Mutating a nanobody against a Streptomyces protease inhibitor

The target was a subtilase-type protease inhibitor from an unclassified Streptomyces.

Target sequence: MVFTVAHGSGAPTDTVMRASTLSCSYTAEGTHPAPRAACDALNATDGELDRLLATPNASRACPKHFAPVTVTADGVLHGRRVAWKHTFSNACMMSATLNGNPVYAF

Starting nanobody, numbered sequentially along the chain: EVQLQASGGGLVQAGGSLRLSCAASRSIAGAFGLGWYRQAPGKQRELVASIFINGYTYYPDSVKGRFAISRDNAENTVYLQMNSLKPEDTAVYYCNTIDRFFRMFWGQGTQVTVSS

This is the structural model for those sequences.
Amino acid sequence: MVFTVAHGSGAPTDTVMRASTLSCSYTAEGTHPAPRAACDALNATDGELDRLLATPNASRACPKHFAPVTVTADGVLHGRRVAWKHTFSNACMMSATLNGNPVYAF
Amino acid sequence: EVQLQASGGGLVQAGGSLRLSCAASRSIAGAFGLGWYRQAPGKQRELVASIFINGYTYYPDSVKGRFAISRDNAENTVYLQMNSLKPEDTAVYYCNTIDRFFRMFWGQGTQVTVSS
Repeated sequence: MVFTVAHGSGAPTDTVMRASTLSCSYTAEGTHPAPRAACDALNATDGELDRLLATPNASRACPKHFAPVTVTADGVLHGRRVAWKHTFSNACMMSATLNGNPVYAF
Repeated sequence: EVQLQASGGGLVQAGGSLRLSCAASRSIAGAFGLGWYRQAPGKQRELVASIFINGYTYYPDSVKGRFAISRDNAENTVYLQMNSLKPEDTAVYYCNTIDRFFRMFWGQGTQVTVSS
């Protein structure tokens, strides 16, 4: 599995801000700084990667500017091909959604 | 967990310049993103500048070409250079950080007043 955080709406030319590799087969391995915690969170999705998206905290309303950031997951998970992405309207919205998310904490 | 304090505000005539500073109580070198926001009375807080860990910067059209964000990791300080100021730039200016775990922290603001 390869995970990326990039500016933009997921175009191939978008600037990648950071990336990590993660293998969750027999052992948790890769360039991810906390591979076990990331694998546990990824496995808990049961292959439904939209489950990585938490409900934003409503008391921390973000400004409505549009400066998109996209997170991606690509590779093989439990024998199935994964090609998943999600675009946030801005970095504040991404922060509100991914706060405490171990998969993208790299 | 990080304390942020914005300073450098004041009264300036239209067309003038100001440089805002935001001091952080701990290292900003690993922060995912750093930002400047402003809020005028009766209005929603709006972004005016961002700088990310990879050096990418973003400005909304209302300030693009007039404002410049920069960072000094050695001094744990973020700057906002504001040029060609207009009365509509009058607001309280706030800095924020988003750390590598996507936790967001806000500082106390500094008042900028632009007279016509």

Every structure described here, and every gain, loss or lack of change in binding, was a computational estimate rather than a measurement.

Step 1 combined F101Y and F102S in the nanobody's CDR3, and predicted binding was much weaker. In the starting design, Phe101 had rested on the target's Ala105. Phe102 had nestled among the target's Met94, Ser95, Leu98 and Tyr104 and made a backbone hydrogen bond to Ser95. The variant could not be placed reliably on the target. A small, polar serine would leave that largely hydrophobic site unfilled, although the paired mutations could not be judged separately. The starting design remained the parent sequence.

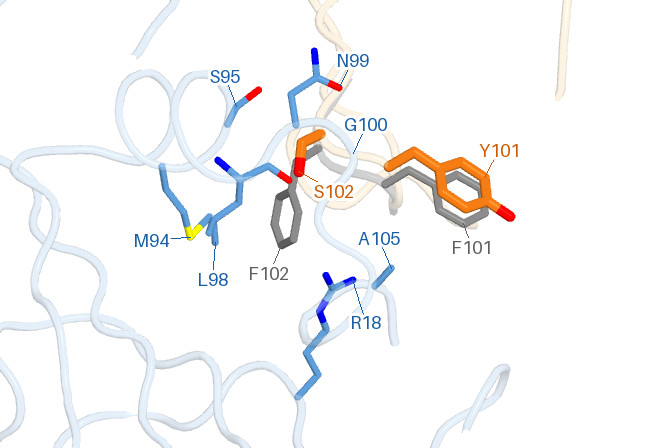
F101Y and F102S overlaid on the parent's pose near target Met94, Ser95, Leu98 and Ala105, with old side chains gray, new ones orange and target residues blue. Only one of the repeated predictions is pictured each time, with dashes for its possible hydrogen bonds; the text counts only contacts that most of the models share.

Step 2, I98Q with M104W, was predicted to diminish binding sharply. Both CDR3 residues had lain against a target helix, Ile98 on Ala91 and Ser95, and Met104 on Cys92. No dependable pose emerged. Glutamine may have been too polar for the first spot, or tryptophan too bulky for the second, and the pair was dropped.

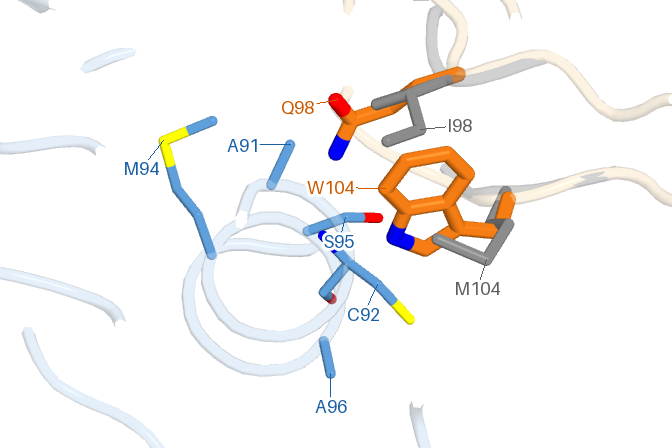
I98Q and M104W overlaid on the parent's pose beside target Ala91, Cys92 and Ser95.

Step 3 paired F101Y with R103W, and predicted binding was stronger. Tyr101 kept the contact with the target's Ala105 and added a backbone-to-backbone hydrogen bond with its Gly100. Arg103 had only grazed the target's Ser95 and Asn99, whereas Trp103 lay against Asn99 and Gly100. A flat indole ring can cover the exposed backbone around a glycine, which may have helped, but neither mutation was tested alone. The result did suggest that F102S had caused the loss in step 1. Both mutations entered the parent sequence.

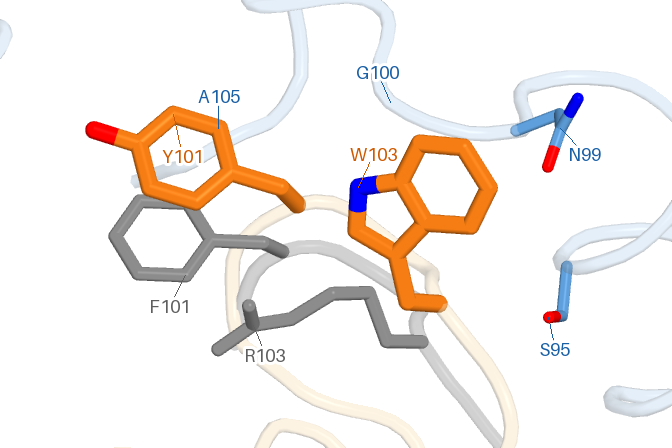
F101Y and R103W with target Ser95, Asn99, Gly100 and Ala105.

In step 4, I53V and N54D in CDR2 were predicted to boost binding. Position 53 stayed peripheral: isoleucine had brushed the target's Arg18, and valine brushed Met17 and Arg18. Asn54 had touched only the target's Met17, but Asp54 also lay against His7 and formed a hydrogen bond with it. A carboxylate is a good acceptor for a histidine NH. Although the nanobody's Phe102 lost its packing against the target's Ser95, both mutations were carried forward.

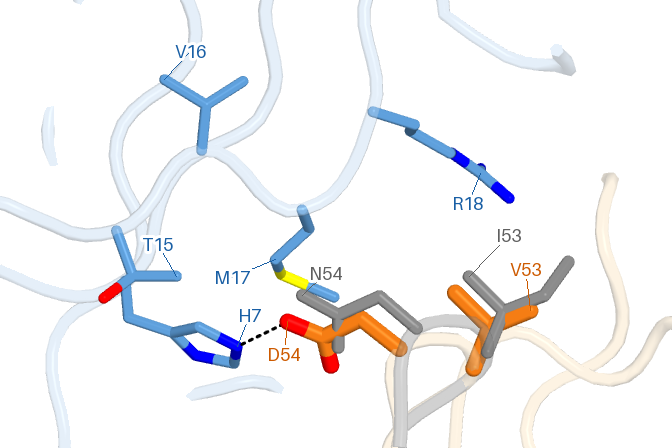
I53V and N54D with target His7, Met17 and Arg18.

Step 5 tested the reversal D54N alone, and predicted binding became weaker. Asn54 retained the target's Met17 but lost both the hydrogen bond and the packing with His7. The return of packing between Phe102 and the target's Ser95 did not compensate. Because Val53 was still present, this comparison isolated the value of aspartate, probably as a partner for histidine. Asp54 stayed.

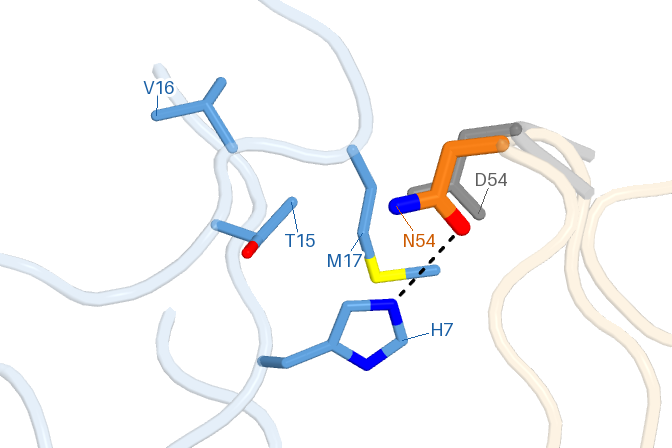
D54N with target His7, Thr15 and Met17.

Step 6 introduced F52T and Y56N in CDR2, and predicted binding was far weaker. Phe52 had spanned the target's His7, Met17 and Ala91, while Tyr56 had leaned on His7. With both rings replaced by short polar groups, no trustworthy complex was obtained. Lost aromatic cover around the histidine was a plausible cause, and the parent sequence was kept.

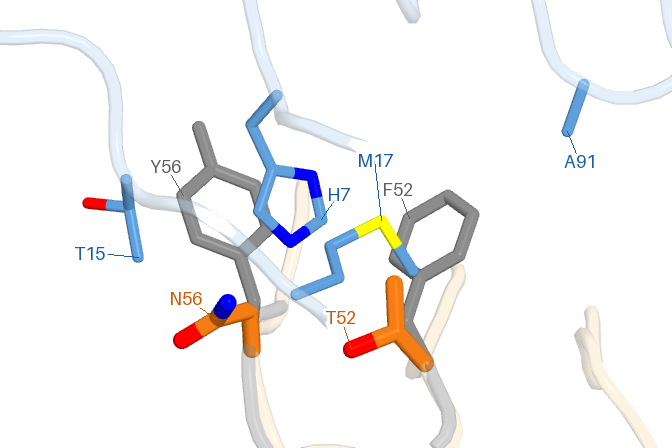
F52T and Y56N overlaid on the parent's pose near target His7, Met17 and Ala91.

Step 7, the single mutation F102W, was predicted to diminish binding greatly. Phe102 had fitted against the target's Met94, Leu98 and Tyr104, with its backbone bond to Ser95, but the tryptophan variant had no reliable pose. Being aromatic and hydrophobic was evidently not enough, and the larger ring may have exceeded the available space. Phe102 was retained.

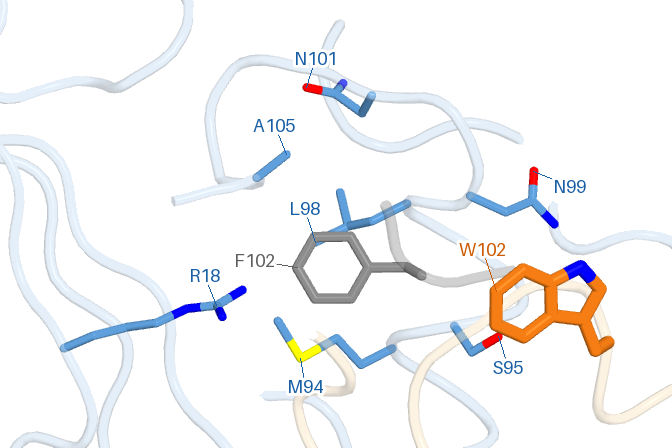
F102W overlaid on the parent's pose among target Met94, Ser95 and Leu98.

With F102L and M104N in step 8, predicted binding was much weaker, and the pair was discarded. Leucine kept position 102 hydrophobic but lacked the flat ring that had met the target's Met94, Leu98 and Tyr104. Asparagine shortened a side chain that had reached the target's Arg60 and Cys92, and made it polar. The variant's placement was uncertain, and either change could have been responsible.

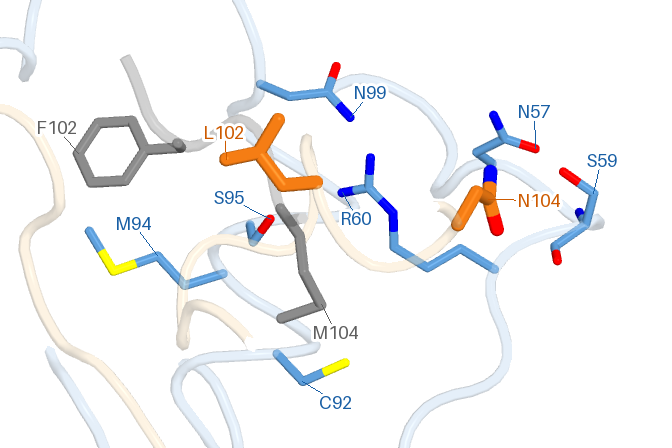
F102L and M104N overlaid on the parent's pose near target Arg60, Cys92, Met94 and Ser95.

Step 9 combined F52Y with W103I and left predicted binding essentially unchanged. Tyr52 met the same target residues as phenylalanine had: His7, Met17 and Ala91. Ile103 kept the contact with the target's Gly100 but lost Asn99. Unless two opposing effects cancelled, position 52 tolerated an added hydroxyl and position 103 did not strictly need an indole. With no advantage gained, the parent sequence stood.

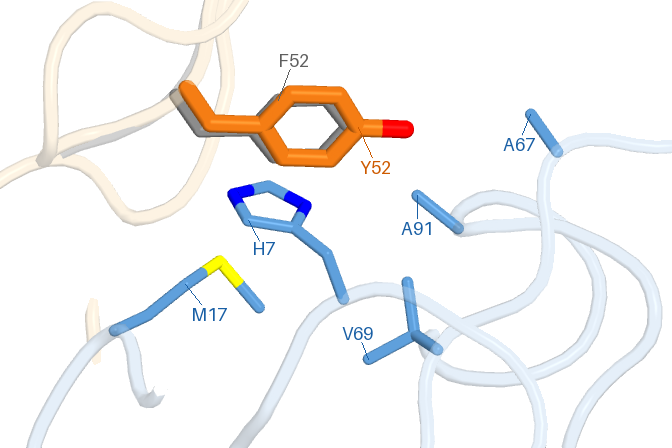
F52Y with target His7, Met17, Val69 and Ala91.

In step 10, Y56R was predicted to diminish binding severely. Arg56 still touched the target's His7, as tyrosine had, and it added both packing and a hydrogen bond with Thr15. The contacts therefore did not explain the loss. Perhaps a flexible, positively charged chain was a poorer neighbor for histidine than a rigid ring. An extra hydrogen bond was no guarantee of improvement, and Tyr56 was kept.

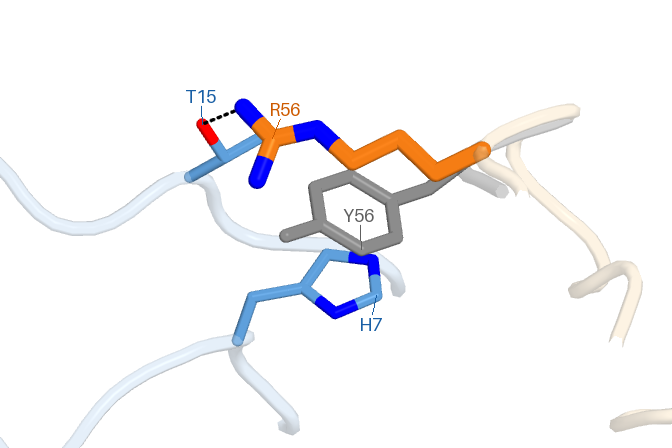
Y56R with target His7 and Thr15.

Step 11 made I98T, for which predicted binding was weaker. Isoleucine had covered the target's Ala91 and Ser95, while threonine only skimmed Ser95. Elsewhere, Asp54 lost its packing against the target's His7, and Phe102 lost its backbone bond to Ser95 while regaining packing there. Tyr58 picked up the target's His65. The smaller, more polar threonine seemed to support the nanobody less well against the helix, so Ile98 remained.

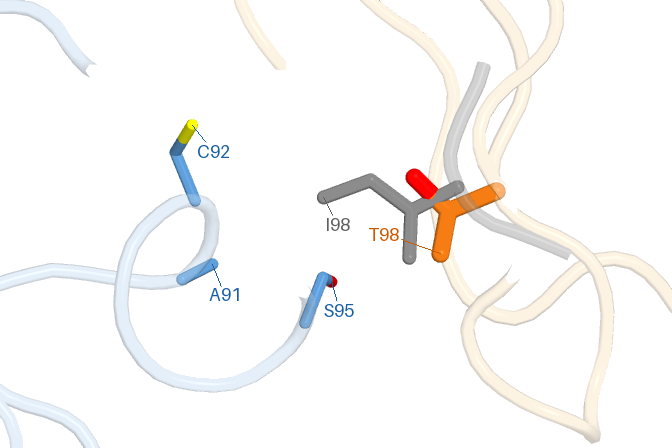
I98T with target Ala91, Cys92 and Ser95.

Step 12 brought together Y58P and I98L, and predicted binding was far weaker. Tyr58 in CDR2 had rested on the target's Ala67, and Ile98 on its Ala91 and Ser95. No convincing pose was found. Proline removes both a ring and a backbone NH, and may have disturbed the nanobody's local structure, while leucine branches differently from isoleucine. Their effects could not be separated, and neither was adopted.

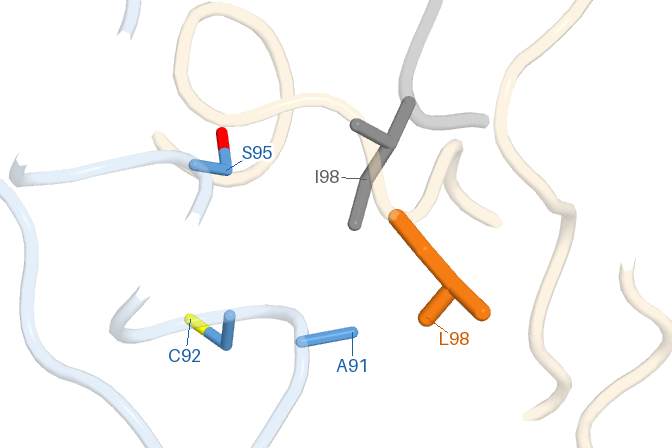
I98L overlaid on the parent's pose beside target Ala91, Cys92 and Ser95.

D54W, in step 13, was predicted to diminish binding heavily. Aspartate had sat against the target's His7 and Met17 and hydrogen-bonded to the histidine, whereas the variant could not be docked with confidence. Tryptophan offers no comparable acceptor and needs much more room. Together with step 5, this pointed to a preference for a compact carboxylate, and Asp54 was retained.

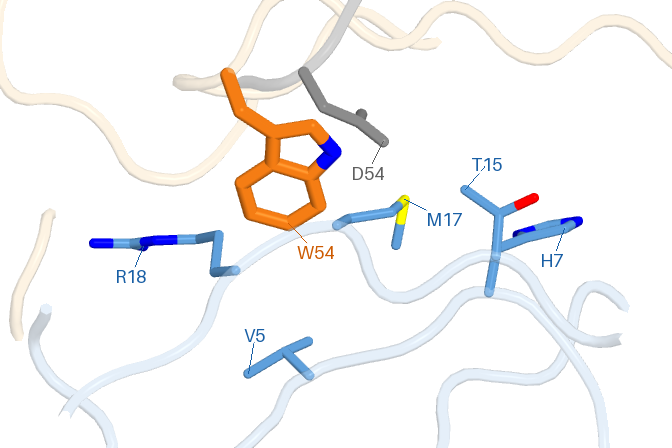
D54W with target Val5, His7, Met17 and Arg18.

For step 14, D54H and F102T, predicted binding was much weaker. The pair removed both the carboxylate that had engaged the target's His7 and the ring that had lain among its Met94, Leu98 and Tyr104. The modelled complex was unreliable. Both positions had already proved sensitive on their own, so little could be concluded about either replacement, and both were set aside.

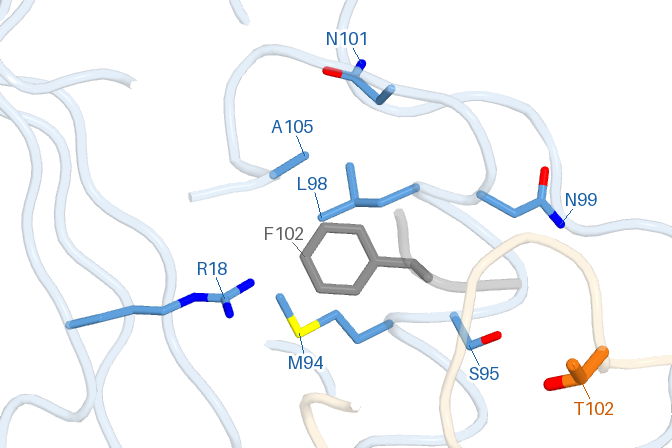
F102T overlaid on the parent's pose among target Met94, Ser95 and Leu98.

Step 15 joined Y56T to F102K and was predicted to diminish binding markedly. Threonine took away the ring beside the target's His7, and lysine brought a charge to the position that had faced its Met94 and Leu98. Burying an unpaired charge is costly, but without a credible pose this remained only a possible explanation. The parent sequence was unchanged.

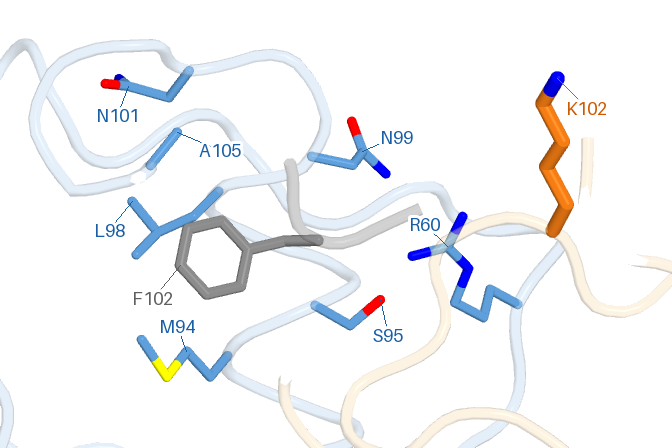
F102K overlaid on the parent's pose among target Met94, Ser95 and Leu98.

In step 16, F102G alone made predicted binding far weaker, and it was not kept. Glycine could in principle preserve the backbone bond to the target's Ser95, but it had no side chain to offer Met94, Leu98 or Tyr104, and no secure pose resulted. Since enlarging the ring and deleting it had both been costly, the site appeared to need a close match in size and shape.

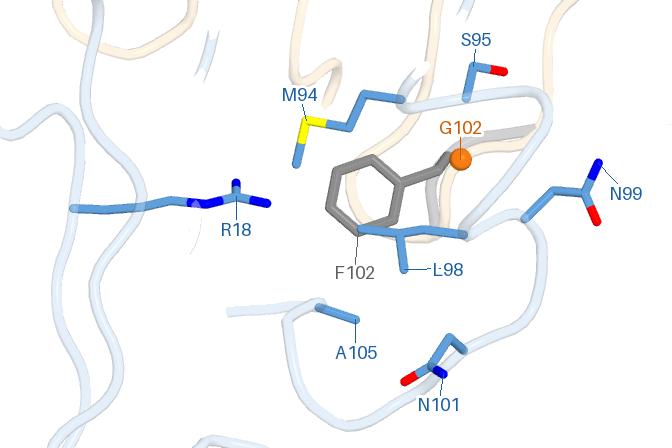
F102G overlaid on the parent's pose among target Met94, Ser95 and Leu98.

Step 17 tried R100Q in CDR3, and predicted binding was weaker. The nanobody's Arg100 had hydrogen-bonded to the backbone of the target's Ala105, while glutamine made only glancing contact with Ala105 and Arg18. The shorter, neutral side chain probably could not reproduce arginine's reach and hydrogen bonding. Arg100 stayed in the parent sequence.

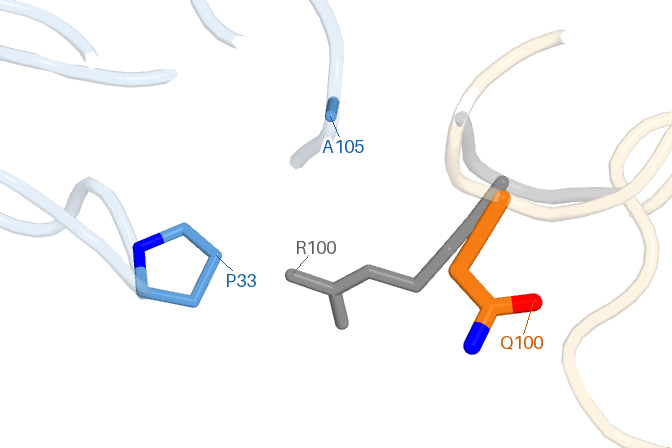
R100Q with target Pro33 and Ala105.

Step 18, Y56Q with F102Q, was predicted to diminish binding steeply. Flexible amides replaced the ring against the target's His7 and the ring against its Met94, Leu98 and Tyr104, and the binding pose was left uncertain. This agreed with the earlier losses at both positions without apportioning the effect between them. Neither mutation was carried forward.

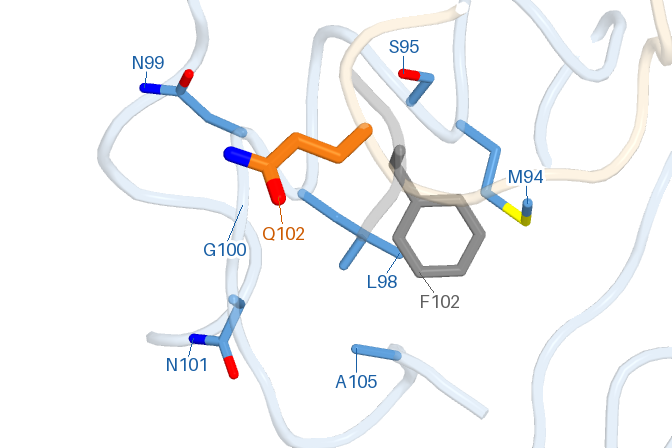
F102Q with target Met94, Ser95 and Leu98.

Step 19 placed G33N in CDR1, and predicted binding was stronger. Gly33 had made no consistent contact, whereas Asn33 rested against the target's Ala91. Phe52 also gained the target's Val69, and Phe102 recovered its packing against Ser95. No hydrogen bond to the target appeared for asparagine, so the benefit more likely came from filling a gap and settling neighboring side chains. The mutation joined the parent sequence.

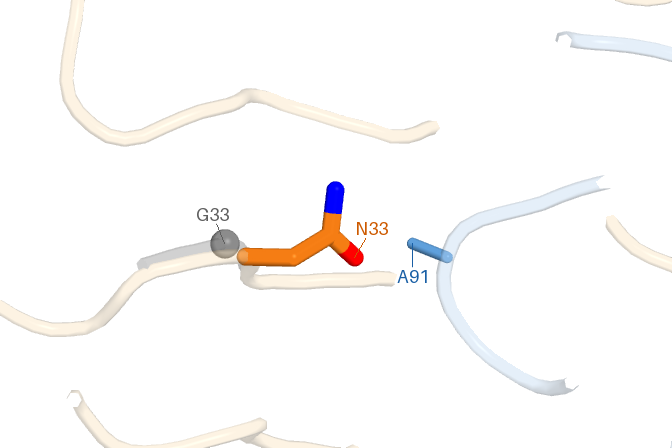
G33N with target Ala91.

That variant was the best design overall. It carried G33N, I53V, N54D, F101Y and R103W, its interface was modelled with confidence, and its predicted binding was much stronger than that of the starting nanobody.

Final sequence: EVQLQASGGGLVQAGGSLRLSCAASRSIAGAFNLGWYRQAPGKQRELVASIFVDGYTYYPDSVKGRFAISRDNAENTVYLQMNSLKPEDTAVYYCNTIDRYFWMFWGQGTQVTVSS

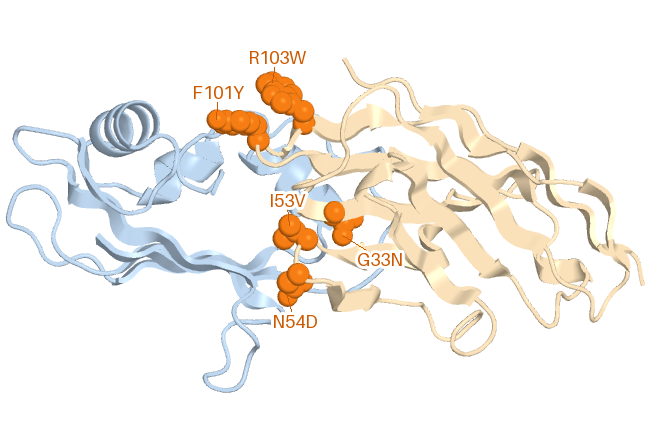
The final complex, with the target pale blue, the nanobody pale orange and the side chains that differ from the start shown as orange spheres.

Taken together, the predictions favored phenylalanine at nanobody position 102, fitted against the target's Met94, Ser95, Leu98 and Tyr104. Along the same target helix, they favored hydrophobic Ile98 over Ala91 and Ser95, and a modest side chain, Asn33, against Ala91. Around the target's His7 and Met17, they favored aspartate at 54, tyrosine at 56 and an aromatic ring at 52, where phenylalanine and tyrosine both appeared acceptable.

Near the target's Asn99, Gly100 and Ala105, the favored combination was Tyr101 with a large hydrophobic residue at 103. Arginine was preferred to glutamine at 100, although its hydrogen bond was not among the final model's contacts. The nanobody's Phe32, Tyr37 and Leu47 supplied further packing but were never varied, and Tyr58 and Met104 were changed only in pairs, so the needs of those positions remained open.

The predictions argued against enlarging or removing the ring at 102, exchanging the carboxylate at 54 for an amide or a bulky ring, putting arginine at 56, and making position 98 smaller and more polar. They favored keeping the existing hydrophobic contacts intact while adding well-matched ones beside them.